Engineer: The target is an HTH cro/C1-type domain-containing protein: MSKIIEDIRDDLAALHDAGAVGKVTLREFDSLCPPPVRDLDATDIRRLRESLNFSQPVFALHLHTTASTVRKWEQGQTRPTGPALKLLNLIADKGLQAIL

The starting antibody Fv, numbered sequentially along each chain, is: VH: QVQLVQSGAEVKKPGASVKVSCKASGYTFTGGYINWVRQAPGQGLEWMGDIIPLSGTTQYDKKFQGRVTMTRDTSISTAYMELSRLRSDDTAVYYCARSRIKDFVGYSMNVWGQGTTVTVSS VL: DIQMTQSPSFLSASVGDRVTITCRASQGISNRLAWYQQKPEKAPKRLIYAADILQSGVPSRFSGSGSGTEFTLTISSLQPEDFATYYCQQTKGDTRTFGQGTKLEIK

Predicted structure:
Amino acid sequence: MSKIIEDIRDDLAALHDAGAVGKVTLREFDSLCPPPVRDLDATDIRRLRESLNFSQPVFALHLHTTASTVRKWEQGQTRPTGPALKLLNLIADKGLQAIL
Amino acid sequence: QVQLVQSGAEVKKPGASVKVSCKASGYTFTGGYINWVRQAPGQGLEWMGDIIPLSGTTQYDKKFQGRVTMTRDTSISTAYMELSRLRSDDTAVYYCARSRIKDFVGYSMNVWGQGTTVTVSS
Amino acid sequence: DIQMTQSPSFLSASVGDRVTITCRASQGISNRLAWYQQKPEKAPKRLIYAADILQSGVPSRFSGSGSGTEFTLTISSLQPEDFATYYCQQTKGDTRTFGQGTKLEIK
Repeated sequence: MSKIIEDIRDDLAALHDAGAVGKVTLREFDSLCPPPVRDLDATDIRRLRESLNFSQPVFALHLHTTASTVRKWEQGQTRPTGPALKLLNLIADKGLQAIL
Repeated sequence: QVQLVQSGAEVKKPGASVKVSCKASGYTFTGGYINWVRQAPGQGLEWMGDIIPLSGTTQYDKKFQGRVTMTRDTSISTAYMELSRLRSDDTAVYYCARSRIKDFVGYSMNVWGQGTTVTVSS
Repeated sequence: DIQMTQSPSFLSASVGDRVTITCRASQGISNRLAWYQQKPEKAPKRLIYAADILQSGVPSRFSGSGSGTEFTLTISSLQPEDFATYYCQQTKGDTRTFGQGTKLEIK
């Protein structure tokens, strides 16, 4: 999320807390903004996979990547970026159904 | 409404075991984690371990490894914590607590049970 | 294991005060930190997760900040219901560790 968008959202939240804008206005702004993508470290990725009861190869299949890539993430050798990171965030936020 | 309801207070003698139950309602039990945390009288919070209800996979803090067993029964949405070879310094309130996956991969505890007092005395 | 040290252990303050509680991790934990409030004979309640995300239903006078090894919980204008014990918890490692707690009492 860009710094400008974060600043605007913070200003809107402050106005809402002060009673200057309604909760509907804050919800409308949020619906137009892309959700933030959080970095996931090795432990985060392993625990996400385990919470779904997946093996590394099965998890990789759902992420359209390789078991070797998932293994390296979970060992901390590499970190997910770009589309893989977005898919992982979607699964964490909304469950596996969000990417099926 | 998401709820965790724990079994009632227990009084035990040293050397015995205790098994505390934690029944979940208001959410899909197999989603996320169930943690067990204890608190001795006048003391801080101490994490004991967690279980993934979907797989039954557990992780224990080293202090309790060998004495604690965490299980669950998904058919009744209930988690259990059993602590064996009880000592007087195991006297504490024992909490179960839920972690959601979406709260940065489910590590902090968004809902807590009411606590179960376990007293170990001769 | 990642150790968490809170300061102060005990704090006396008046209604309306701004209160700051600090938590330090023994190694970098990025933003993997939560804050809890516990009142006597009650279960803890999560206030903040991911260092600075306010739990739904928690009043906006509570805020969190920090990353890496240093974290702060701030109460901007203390209310009577805020007198409690506060705990931080690291959520980065496989084990979960809490700070030792900060007891906040009325002056």

Analyst: All structures and binding changes here are computed predictions, not laboratory measurements.

Engineer: Which way does affinity move with heavy valine 105 to threonine, in CDR-H3?

Analyst: Predicted affinity stays about level, so the start remains the reference. Valine rests against target Asp44 and Leu48. Threonine, similar in shape but polar, only grazes Asp44, at little apparent cost.

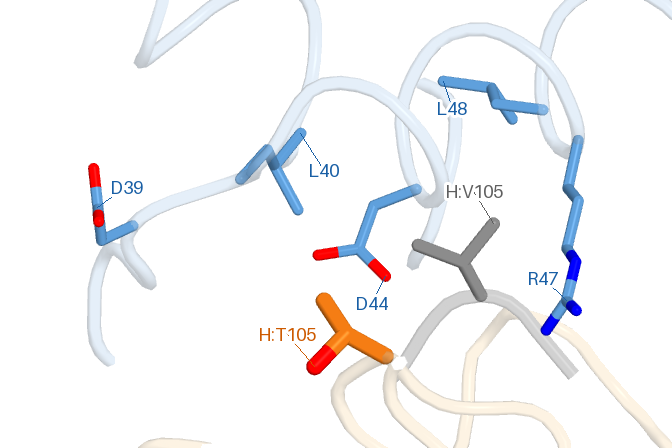
Heavy valine 105 (gray) to threonine (orange), with target residues in blue, including Asp44 and Leu48. Here and below, any dashes link polar atoms that lie close in one sampled model; the text goes by what most predictions agree on, which may be fewer bonds.

Engineer: Is light arginine 96 to glutamate, in CDR-L3, a downgrade?

Analyst: Yes, a large predicted downgrade. Arginine sits near target Arg47, so reversing its charge looks attractive, yet the mutant cannot be placed reliably. The contacts don't explain why.

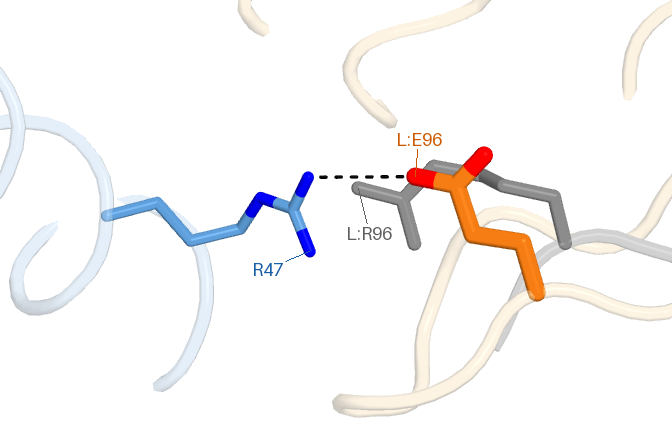
Light arginine 96 to glutamate, with target Arg47.

Engineer: Heavy aspartate 50 to proline, in CDR-H2, would impair recognition. True?

Analyst: True, as modelled. Aspartate forms a salt bridge with target Arg47. The mutant's placement is uncertain, but proline cannot supply that charge and may distort the backbone.

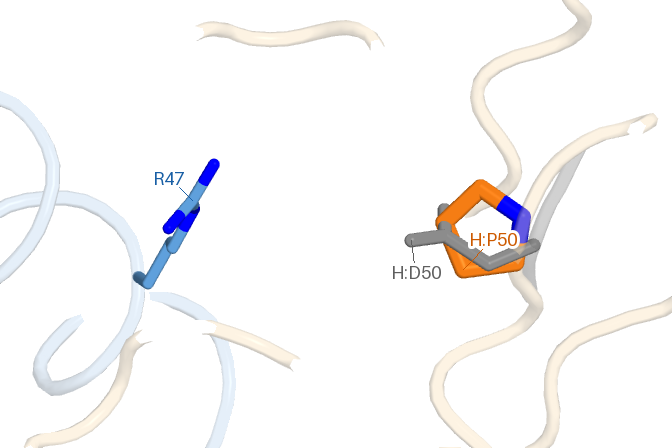
Heavy aspartate 50 to proline, with target Arg47.

Engineer: Rate heavy lysine 102 to isoleucine, in CDR-H3, as positive, negative or null for affinity.

Analyst: Negative, by prediction. Lysine lies against target Asp93 and makes a backbone-to-backbone hydrogen bond with target Ala92. The mutant has no dependable pose; losing positive charge beside an aspartate may matter.

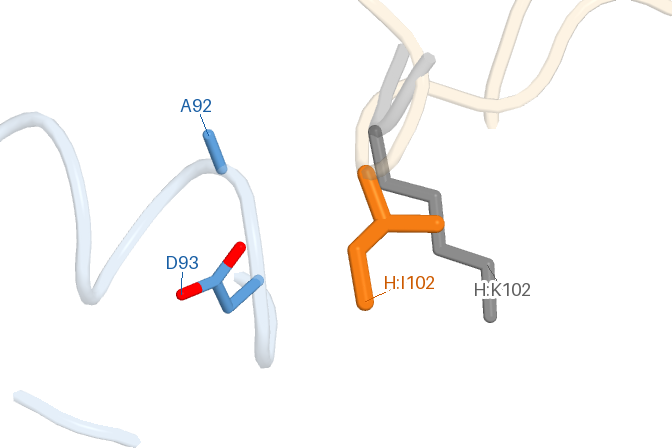
Heavy lysine 102 to isoleucine, with target Ala92 and Asp93.

Engineer: Say we change heavy lysine 102 to phenylalanine. Gain, loss or no real change?

Analyst: A predicted loss, again with unresolved contacts. Branched and aromatic hydrophobes both fall short, suggesting that this site prefers something flexible and charged.

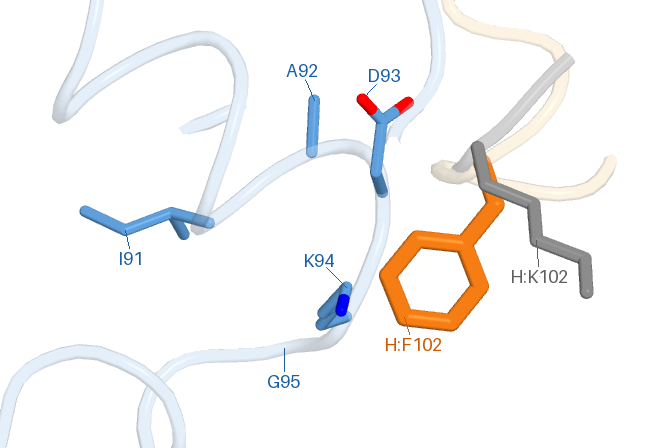
Heavy lysine 102 to phenylalanine, with target Ala92, Asp93 and Lys94.

Engineer: Does heavy tyrosine 107 to phenylalanine, in CDR-H3, leave binding unchanged?

Analyst: No, predicted binding goes up, and this mutant becomes the reference. Tyrosine touches target Thr43, Asp44 and Arg47, hydrogen bonding to the first two. Phenylalanine keeps only the Arg47 packing. Lost contacts don't explain a gain, though the hydroxyl may be costly to bury.

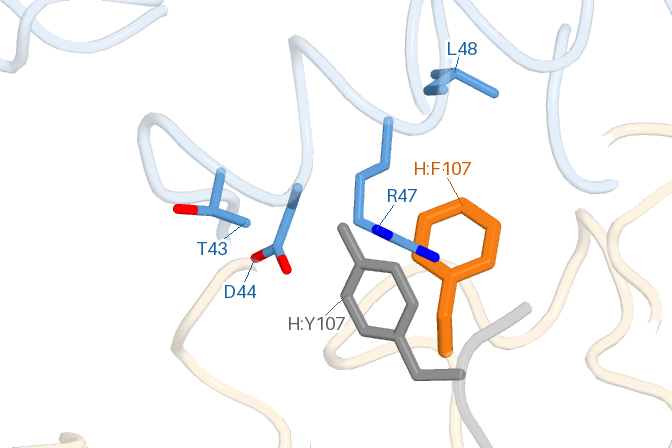
Heavy tyrosine 107 to phenylalanine, with target Thr43, Asp44 and Arg47.

Engineer: Where does affinity go with light lysine 92 to leucine, in CDR-L3?

Analyst: Downward, in the prediction. A salt bridge to target Asp41 dwindles to a glancing touch. Heavy Ile52 picks up packing against target Arg47, apparently too little to replace the charge pair.

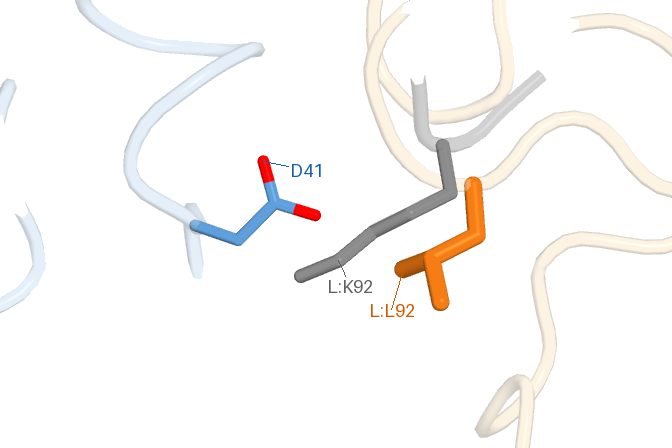
Light lysine 92 to leucine, with target Asp41.

Engineer: Should heavy phenylalanine 107 to aspartate count as a downgrade from the reference?

Analyst: Yes, a computed downgrade. The ring lying against target Arg47 gives way to a negative charge near target Asp44. Lost packing and repulsion probably both contribute.

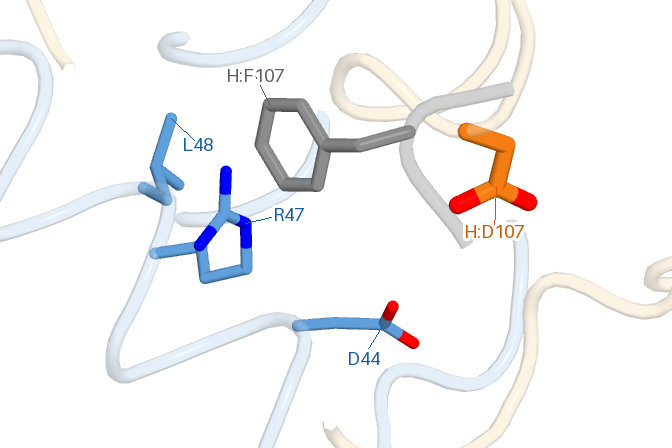
Heavy phenylalanine 107 to aspartate, with target Asp44, Arg47 and Leu48.

Engineer: Heavy leucine 54 to asparagine, in CDR-H2, would impair recognition. True?

Analyst: True, modelled recognition suffers. Leucine nestles against target Leu52 and Asn53. Asparagine instead hydrogen bonds to the backbone of target Ser51, seemingly a poor trade for nonpolar contact.

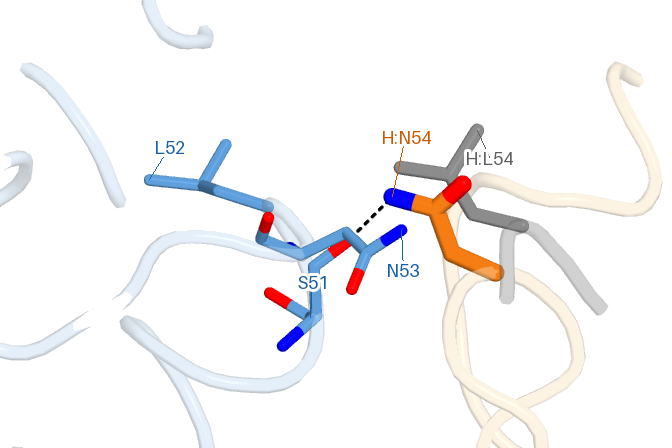
Heavy leucine 54 to asparagine, with target Ser51, Leu52 and Asn53.

Engineer: How does heavy leucine 54 to aspartate rate for affinity?

Analyst: The expected effect is negative. Aspartate meets target Asn53 but not Leu52, and heavy Ser55 loses its Asn53 contact. Both polar replacements give up Leu52, which suggests that hydrophobic packing matters here.

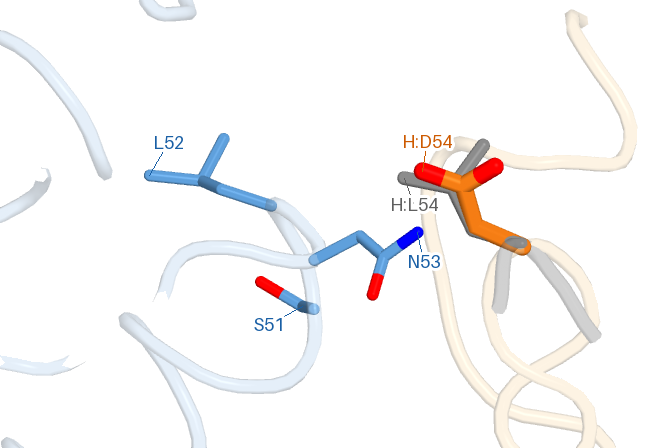
Heavy leucine 54 to aspartate, with target Ser51, Leu52 and Asn53.

Engineer: Suppose we change light arginine 32 to tyrosine, in CDR-L1. Gain, loss or neither?

Analyst: A large predicted loss. Arginine forms salt bridges with target Asp41 and Asp44 and hydrogen bonds to the backbone of target Asp39. Tyrosine packs against target Asp41, Thr43 and Asp44 and hydrogen bonds to both aspartates. Elsewhere, heavy Val105's backbone gains a bond to Asp44, while heavy Tyr33 loses target Ser51. Neutral contacts apparently cannot replace charge at this acidic patch.

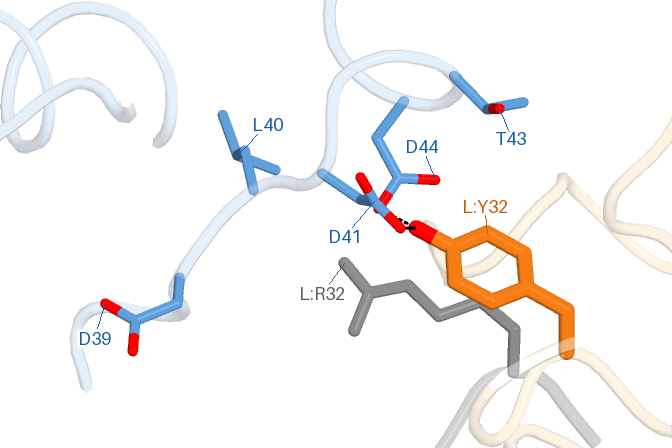
Light arginine 32 to tyrosine, with target Asp39, Asp41, Thr43 and Asp44.

Engineer: Is binding unchanged by heavy phenylalanine 104 to lysine, in CDR-H3?

Analyst: No, computed binding drops sharply. The ring leans on target Arg38, and the mutant has no trustworthy placement. Lysine removes a flat packing surface and may repel that arginine.

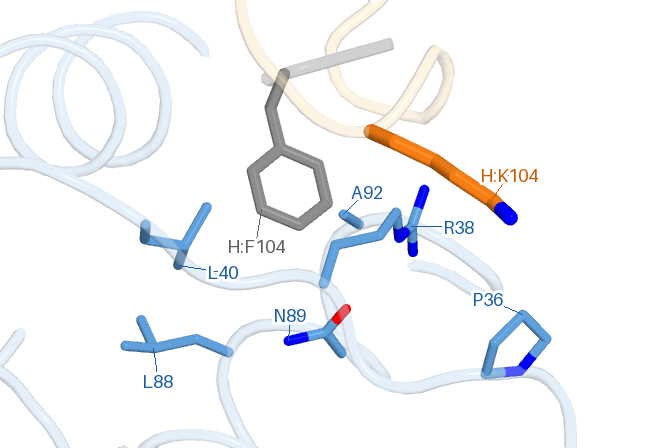
Heavy phenylalanine 104 to lysine, overlaid on the reference pose, with target Arg38, Leu40, Asn89 and Ala92.

Engineer: Which way does affinity move with light arginine 32 to isoleucine?

Analyst: Steeply downward, as predicted. The new contacts are uncertain, but isoleucine can reproduce neither arginine's salt bridges nor its side-chain hydrogen bond. As with tyrosine, missing charge is the likely cause.

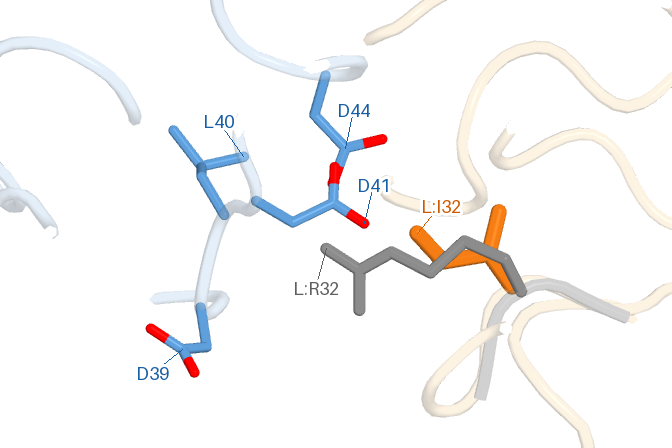
Light arginine 32 to isoleucine, overlaid on the reference pose, with target Asp39, Asp41 and Asp44.

Engineer: Would light arginine 96 to glutamine be a downgrade?

Analyst: Yes, by prediction. Glutamine removes the like charge and just brushes target Arg47, which gains a hydrogen bond with light Gly93's backbone. However, heavy Asp50 loses its salt bridge to Arg47, and heavy Tyr33 its contact with target Ser51. Since glutamate also fares poorly, arginine may help organize its neighbours.

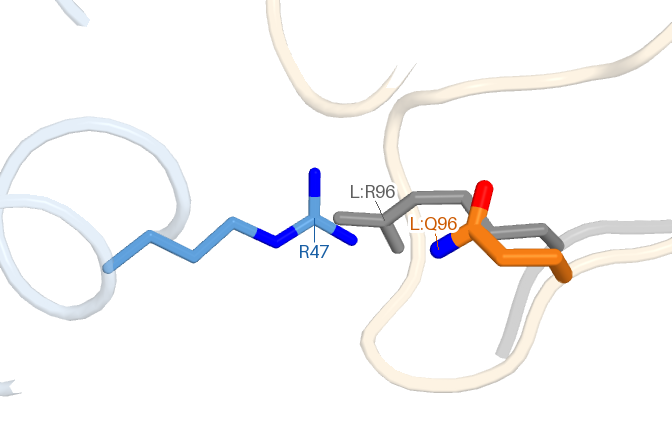
Light arginine 96 to glutamine, with target Arg47.

Engineer: Heavy isoleucine 52 to leucine, in CDR-H2, would impair recognition. True?

Analyst: True, in the model. Isoleucine contacts target Glu50, and leucine reaches target Ser51 too. But heavy Tyr33 loses Ser51 and heavy Ser55 loses target Asn53, so the shifted branch may disturb adjacent packing.

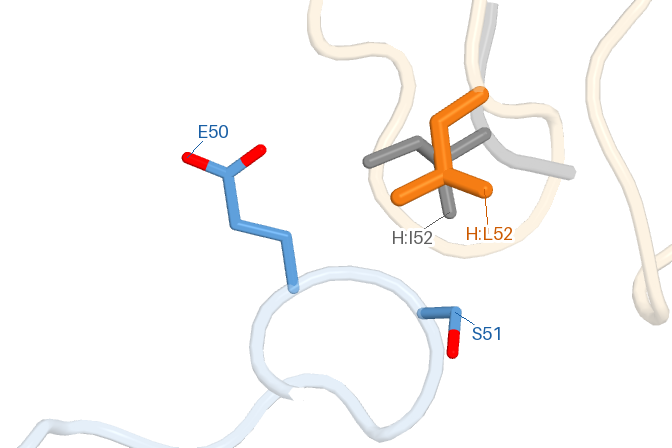
Heavy isoleucine 52 to leucine, with target Glu50 and Ser51.

Engineer: Is heavy threonine 57 to lysine, in CDR-H2, positive, negative or null?

Analyst: Positive for predicted affinity, making this the new reference. Threonine has no consistent target contact, whereas lysine reaches target Glu50, packing against it and forming a salt bridge that plausibly drives the gain. Heavy Phe107 also picks up target Leu48, while heavy Ser55 loses target Asn53.

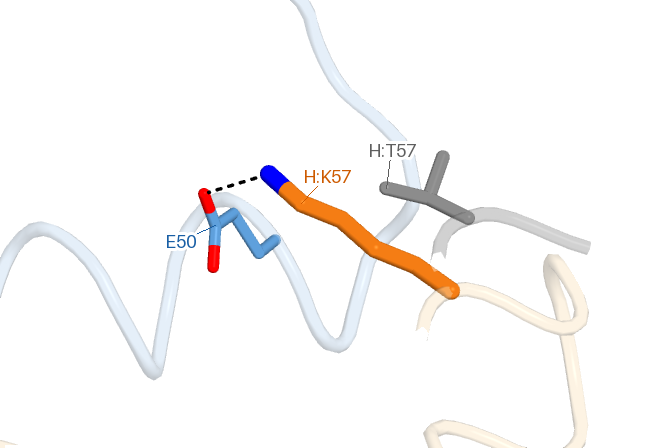
Heavy threonine 57 to lysine, with target Glu50.

Engineer: Say we change heavy valine 105 to glutamine. Gain, loss or no real change?

Analyst: A predicted gain, carried into the reference. Valine now rests against target Arg38. Glutamine keeps that contact and hydrogen bonds to the backbone and side chain of target Asp39. Light Arg32 adds a salt bridge to Asp39, and heavy Ile101 meets target Ser51. Glutamine may offer reach that threonine lacks, though those mutants have different backgrounds.

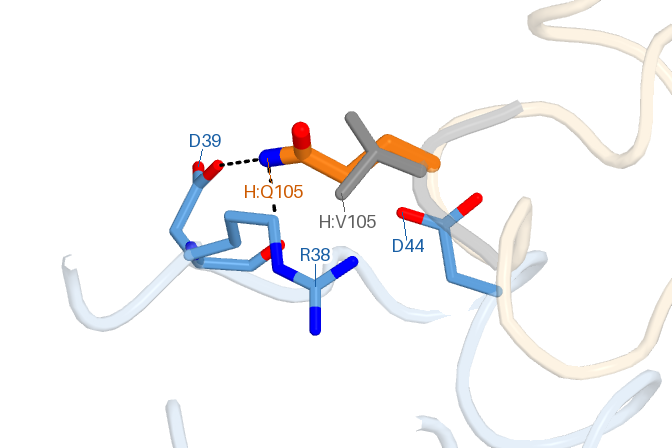
Heavy valine 105 to glutamine, with target Arg38, Asp39 and Asp44.

Engineer: Does heavy glutamine 105 to tyrosine leave binding unchanged?

Analyst: No, modelled binding falls greatly. Tyrosine still touches target Arg38, and its backbone bonds to target Asp44, but the hydrogen bonds to target Asp39 vanish, along with light Arg32's salt bridge there. New contacts from heavy Phe104, light Arg32 and light Lys92 to target Leu48, Asp41 and Thr43, respectively, apparently cannot compensate.

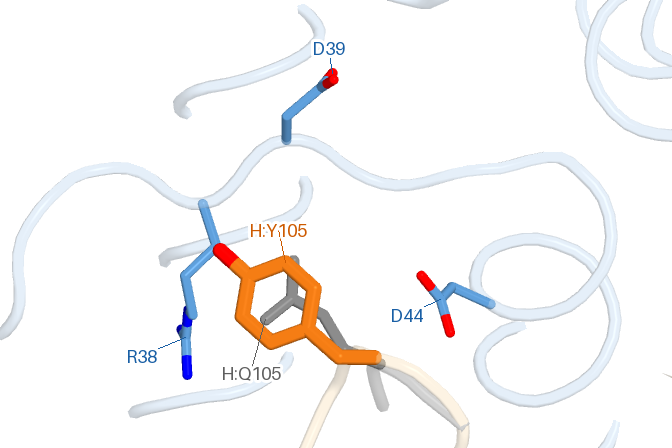
Heavy glutamine 105 to tyrosine, with target Arg38, Asp39 and Asp44.

Engineer: Which design is best overall?

Analyst: The one combining heavy tyrosine 107 to phenylalanine, heavy threonine 57 to lysine and heavy valine 105 to glutamine. It has a confidently modelled interface and far better predicted binding than the start: VH: QVQLVQSGAEVKKPGASVKVSCKASGYTFTGGYINWVRQAPGQGLEWMGDIIPLSGKTQYDKKFQGRVTMTRDTSISTAYMELSRLRSDDTAVYYCARSRIKDFQGFSMNVWGQGTTVTVSS VL: DIQMTQSPSFLSASVGDRVTITCRASQGISNRLAWYQQKPEKAPKRLIYAADILQSGVPSRFSGSGSGTEFTLTISSLQPEDFATYYCQQTKGDTRTFGQGTKLEIK

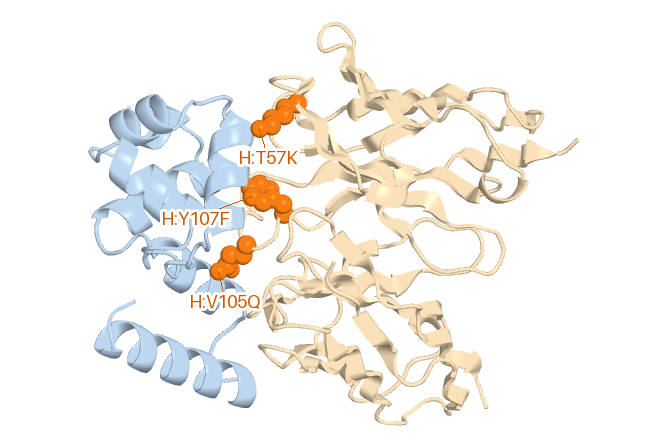
The final complex, with the target pale blue, the binder pale orange and the changed side chains as orange spheres.

Engineer: What does this target want from a binder?

Analyst: The predictions favor positive charge facing its acidic residues: light Arg32 at target Asp39, Asp41 and Asp44, light Lys92 at Asp41, and heavy Lys57 at target Glu50. Conversely, heavy Asp50 pairs with target Arg47, and light Asp94, never varied, with target Arg46.

On the heavy chain, they favor phenylalanine at 104 and 107, against target Arg38 and Arg47 respectively, isoleucine at 52 and leucine at 54 for nonpolar packing, and glutamine at 105 for hydrogen bonds to target Asp39.

They disfavor removing salt bridges, small polar residues at heavy 54, hydrophobes at heavy 102, lysine at heavy 104, tyrosine at heavy 105 and aspartate at heavy 107. They also favor keeping light Arg96, despite the like charge beside it.